# Mutating a minibinder against a DUF192 domain

The surface at issue was a patch of β-strands and neighboring loops, where nonpolar side chains lie among polar and charged ones. It belongs to a DUF192 domain-containing protein from candidate-phylum bacteria, and the binder was a helical miniprotein of 63 residues.

Target sequence: MGLWGTILRPAAYEVRGEFVARAAPDLILVRHETLAVLGMSAMEQMAISVTPDQVDPLALKPGDQLRLAVRQDGERLVLVRIERR

Starting binder: SHEEAVDNFLNMVSGSLSGLSEDQLRELRSRLEREIAGLSSPKEIMDKMVETLSEFVAEVRAQ

Backbone model:
């Protein structure tokens, strides 16, 4: 487990996008506007790991416009903060 | 390109999905490929894959 395990925690970054679906209690899908700096796929879609407590209160519906803060954790994106616009 | 789209989609979501077995992921892939057959628009393909994933996860939880 060696590492490189110095503190390799990328800062959270802002994403604007559209809520697409809650695919699991701990996963949402969001269509982002543009994220060229992160090299996201051509489909402009993100899968973001969440906790139910972060998302349940928002009662998200497909199409809701969102502003998110996300952090990269290995191969997954993790939600730091979310708000509806 | 359908197969590539499914591969990319699964790679995007599988790391974030907890609780799915390898068998369930294999079933999901098969279902995604079936559901997007006949679609040619990248947007329609992505939208269908998202719908299919949501339905699949709901079905898995009901089991």

All structures here were modeled, so every effect on binding is a prediction rather than a measurement. Each step mutated the parent sequence, meaning the best design up to that point. The starting binder had no reliable placement on the target, so its residues had no assignable contacts.

## Combinations in the first and third helices

Step 1 combined P42T, V50S and V57R in the binder's third helix. With these mutations, the binder was predicted to hold the target less firmly. All three added polarity, but the placement remained uncertain and offered no explanation.

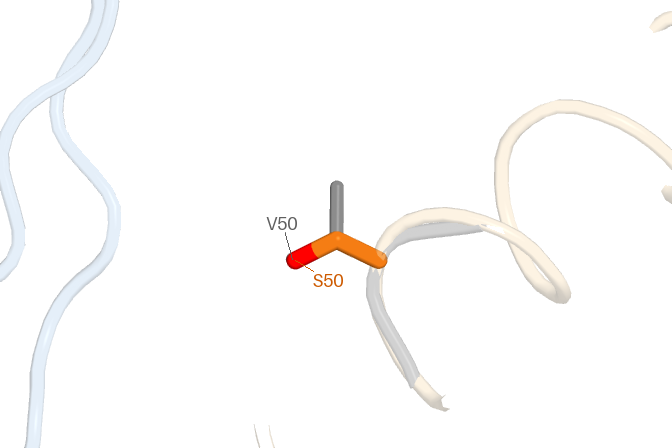
V50S, with the designs superposed and no target residue near enough to draw; close-ups show old side chains in gray, new ones in orange and target residues in blue. These views use one predicted model apiece and draw its polar contacts as dashes; the text counts only contacts that most of the models share.

Step 2 moved to the first helix with M12L, S16I and L17A. The expected effect on affinity was detrimental. No dependable pose emerged, and the three effects could not be separated.

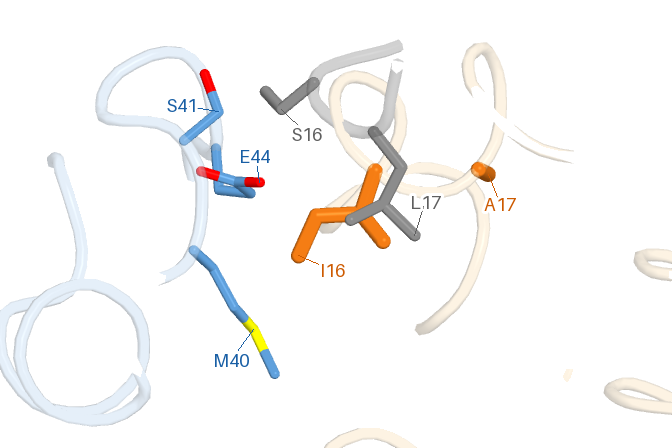
S16I and L17A in superposed designs, beside target M40, S41 and E44.

Step 3 spanned both helices with V13L, M46I and S54D. This variant was predicted to bind less tightly than the parent sequence. It reshaped two nonpolar side chains and added a negative charge without settling onto a site.

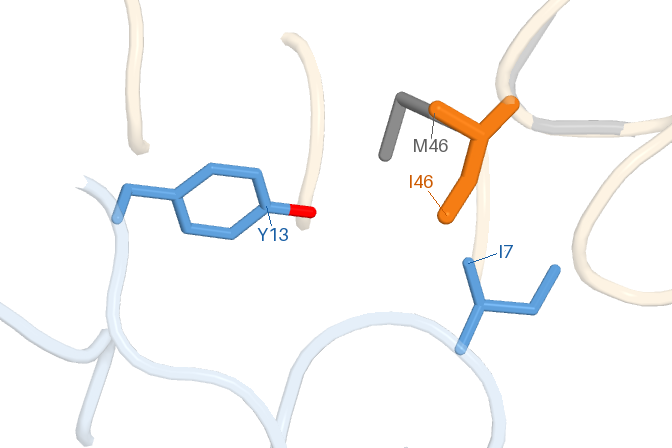
M46I in superposed designs, beside target I7 and Y13.

Step 4 brought together L17A, M46P and V50I. The modeled complex seemed more loosely bound, and its arrangement was again doubtful. Proline lacks the backbone NH that helps hold a helix together, so M46P may have contributed.

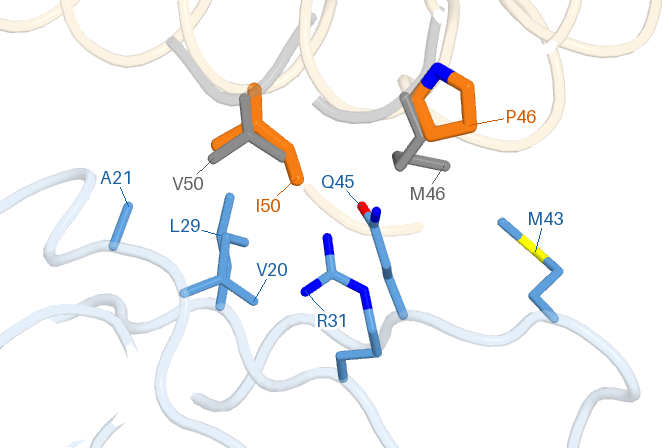
V50I and M46P, with target V20, A21, L29, R31, M43 and Q45.

## Single positions in the same helices

Step 5 returned to the unchanged starting sequence with V57S, exchanging a nonpolar side chain in the third helix for a small polar one. With it in place, predicted binding fell. There were no trustworthy contacts to say why.

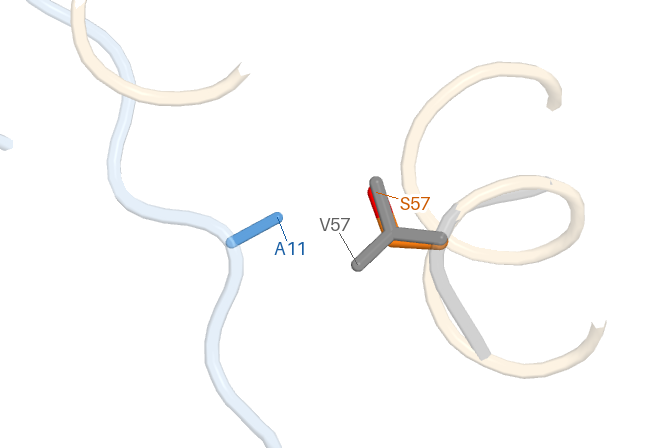
V57S in superposed designs, beside target A11.

Step 6 put a long, flexible side chain in the first helix with S16M. Carrying it, the binder was expected to attach less firmly. The extra nonpolar surface found no definite partner.

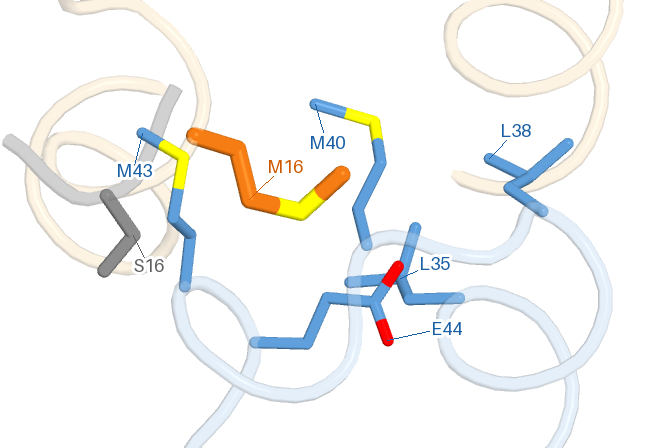
S16M in superposed designs, with target L35, L38, M40, M43 and E44.

Step 7 tested S16I alone, offering a shorter, branched side chain than methionine. The binder was predicted to grip the target less firmly, still in no clear position. Simply making residue 16 more hydrophobic was apparently not enough in this background.

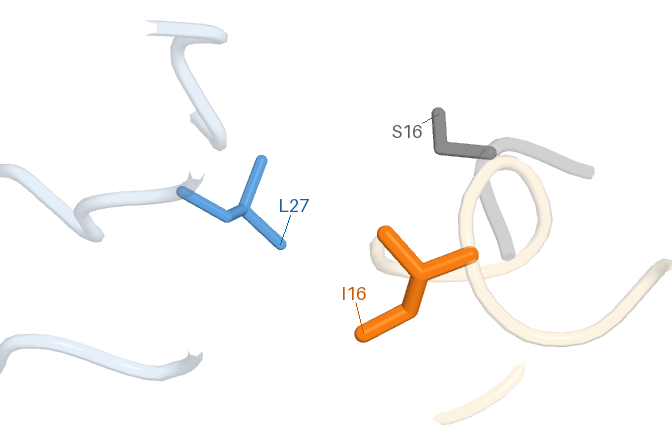
S16I in superposed designs, beside target L27.

Step 8 replaced the neighboring leucine with a polar amide, L17N. The computed effect on affinity was unfavorable. Asparagine suits helices less well than leucine, though the unresolved pose left that a guess.

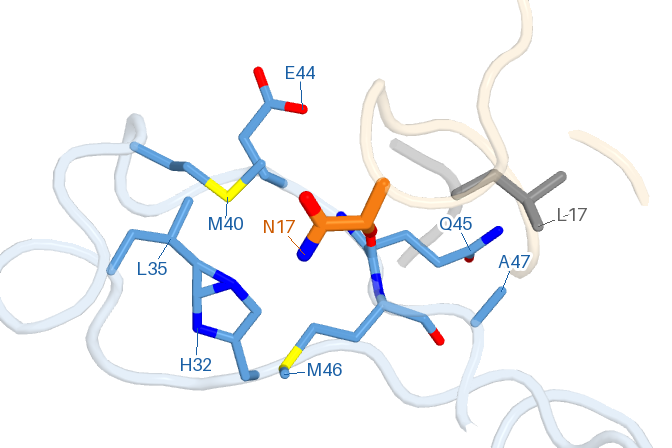
L17N in superposed designs, with target H32, L35, M40 and E44 through A47.

Step 9 trimmed a third-helix valine with V50A. The variant was expected to bind less tightly than the parent sequence. Its placement was too uncertain to show whether any packing had been lost.

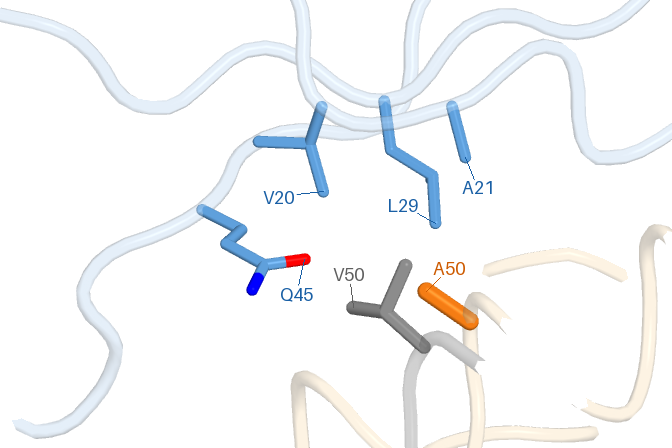
V50A, with target V20, A21, L29 and Q45.

Step 10 made the same exchange two turns along, V57A. The predicted complex seemed looser and remained poorly defined. Both small replacements for V57 had thus fared worse than valine, for no visible reason.

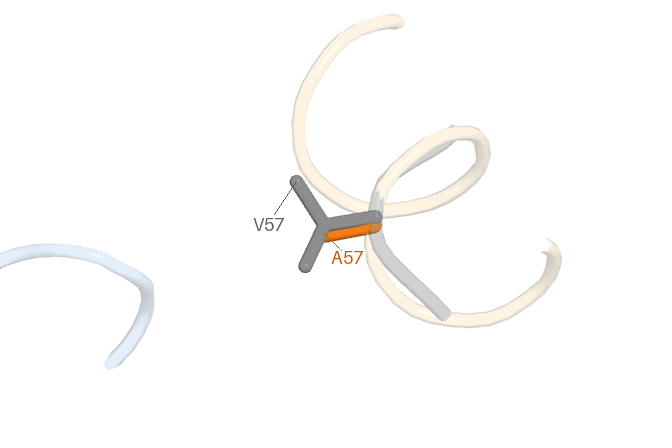
V57A in superposed designs, with no target residue near enough to draw.

Step 11 exchanged a third-helix methionine, also without assignable contacts, for an aromatic residue: M46F. With it in place, predicted binding rose, and the variant became the parent sequence. The binder now had a credible pose, with F46 resting against target V20 and Q45. A broad, rigid ring probably covered these strand residues better than a flexible methionine, burying the valine and the nonpolar stem of the glutamine. Because the mutation came alone, the gain could be assigned to it.

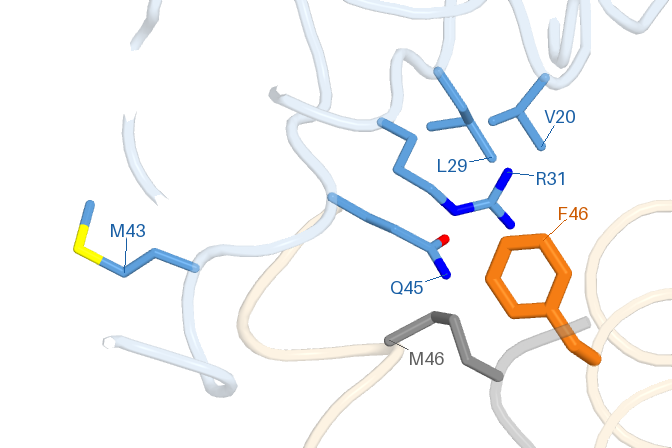
M46F, with target V20, L29, R31, M43 and Q45.

## Along the target's strands and the D26 loop

Step 12 applied F9K, S16G and L17G to the first helix. In the parent sequence, F9 grazed target L29 and L17 lay against target L27. S16 packed against target A47 and hydrogen-bonded to the backbones of A47 and L77, while its own backbone bonded to target S49.

Carrying these mutations, the binder was predicted to attach far less firmly. It no longer had a reliable pose. The glycines removed side-chain contacts and probably loosened the helix, while lysine brought a charge toward a nonpolar leucine; any of these could have mattered.

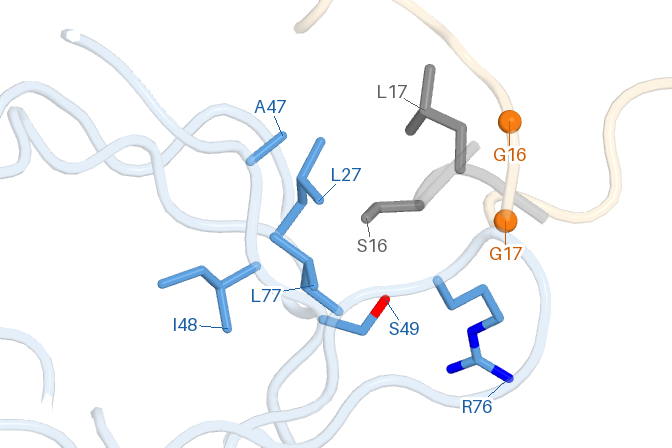
S16G and L17G in superposed designs, with target L27, A47, I48, S49, R76 and L77.

Step 13 combined F46A, S54T and R61K in the third helix. F46 had covered target V20 and Q45, S54 had brushed target A23, and R61 had formed a salt bridge with target D26. The binder was predicted to hold the target much less firmly, and its placement became uncertain. Given step 11, removing the ring was a likely cause. However, threonine added branching and lysine changed the reach of the positive charge, so neither could be cleared.

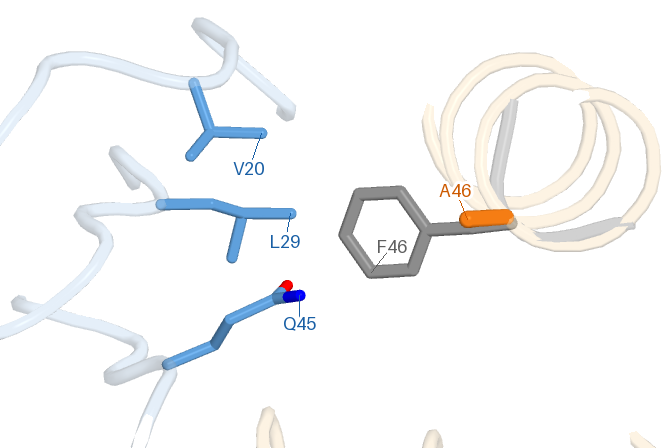
F46A in superposed designs, with target V20, L29 and Q45.

Step 14 introduced S16T, F46M and R61W. These replaced the serine bonded to the target backbone, the ring over V20 and Q45, and the arginine paired with D26. The expected effect on affinity was severely detrimental, and no credible pose survived. F46M undid the earlier gain, and tryptophan could not form a salt bridge, which together may explain the loss. Threonine kept a hydroxyl, but its own effect was unknown.

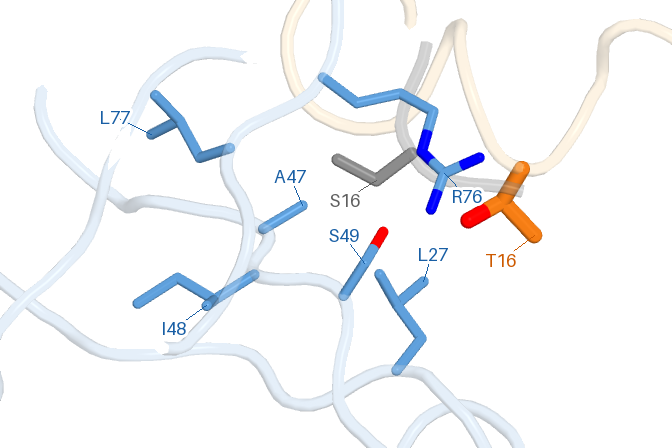
S16T, with target L27, A47, I48, S49, R76 and L77.

Step 15 combined E3Q and S16Y in the first helix with L32I in the second. Neither E3 nor L32 touched the target consistently, whereas S16 had its contacts with target A47, S49 and L77. This variant was predicted to bind far more tightly and became the new parent sequence.

Y16 gave up the serine's contacts, instead packing against target D26 and L27 and hydrogen-bonding to D26. Tyrosine suits such a spot because its ring can cover a leucine while its hydroxyl reaches a polar partner. Methionine and isoleucine lacked that combination, although they were tested without F46. Q3 and I32 made no lasting contacts, so S16Y was the likeliest source of the gain, but it was never tested alone.

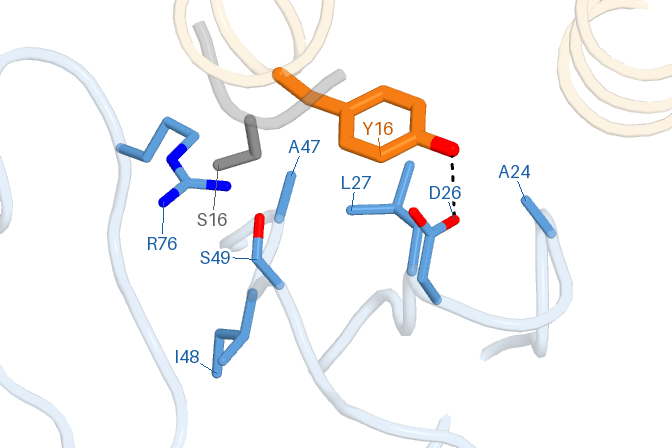
S16Y, with target A24, D26, L27, A47, I48, S49 and R76.

Step 16 placed three charged residues with Y16R, L53K and S54D. In the parent sequence, Y16 engaged target D26 and L27, L53 lightly touched target A23 and L27, and S54 now hydrogen-bonded to the backbone of A23. The modeled complex seemed much more loosely bound and lost its defined pose. Burying charges against this largely nonpolar patch was probably costly, even with D26 available as a partner for arginine. Aspartate also could not replace serine as a hydrogen-bond donor.

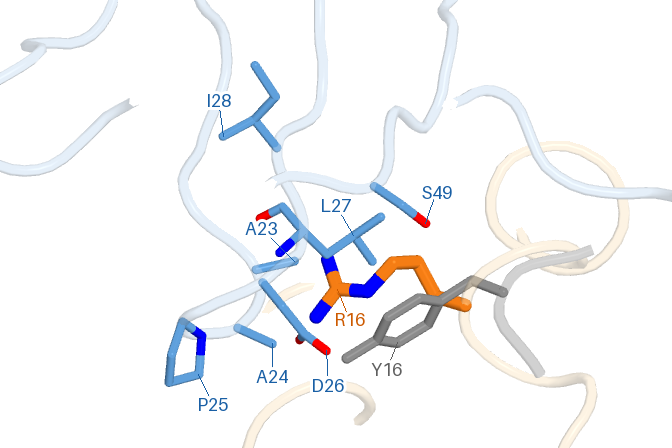
Y16R in superposed designs, with target A23 through I28 and S49.

## The second helix

Step 17 made E22P, at a residue with no persistent target contact. With it in place, predicted binding stayed about level, and the parent sequence was kept. P22 likewise stayed clear of the target. Proline is often tolerated at the start of a helix, which may explain why it did no apparent harm.

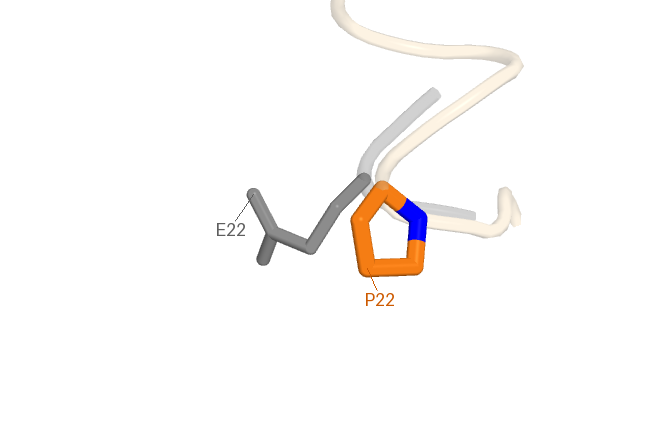
E22P, with no target residue near enough to draw.

## What this target wants

The best design came from step 15 and carried E3Q, S16Y, L32I and M46F. It was predicted to bind far better than the starting binder, through a confidently modeled interface.

Final binder: SHQEAVDNFLNMVSGYLSGLSEDQLRELRSRIEREIAGLSSPKEIFDKMVETLSEFVAEVRAQ

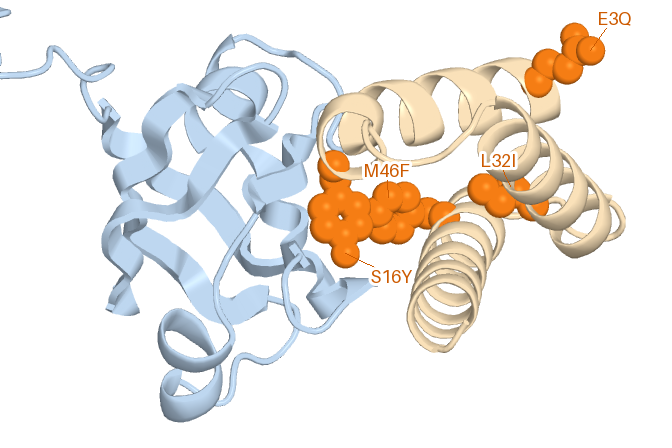
The final complex, with the target in pale blue, the binder in pale orange and the side chains that differ from the start as orange spheres.

The predictions favored two aromatic anchors on the binder. The best supported was phenylalanine at 46, which in the final model covered target V20, L29 and Q45. The other was tyrosine at 16, joining nonpolar packing on target L27 with a hydrogen bond to D26.

Around them, the model relied on nonpolar side chains at binder M12, against target L29, Q45 and M46, and at binder V50, against target A23. A small hydroxyl at binder S54 bonded to the backbone of A23, and the long, positive R61 paired with target D26. These four roles rested mainly on modeled contacts, since none was tested alone in a well-placed binder.

The predictions argued against losing the ring at 46, putting glycines at 16 and 17, and crowding charges into 16, 53 and 54, although the last two warnings came only from combined mutations. They favored rings and other nonpolar groups over the target's strands, with polar groups placed to reach D26 and the exposed backbone.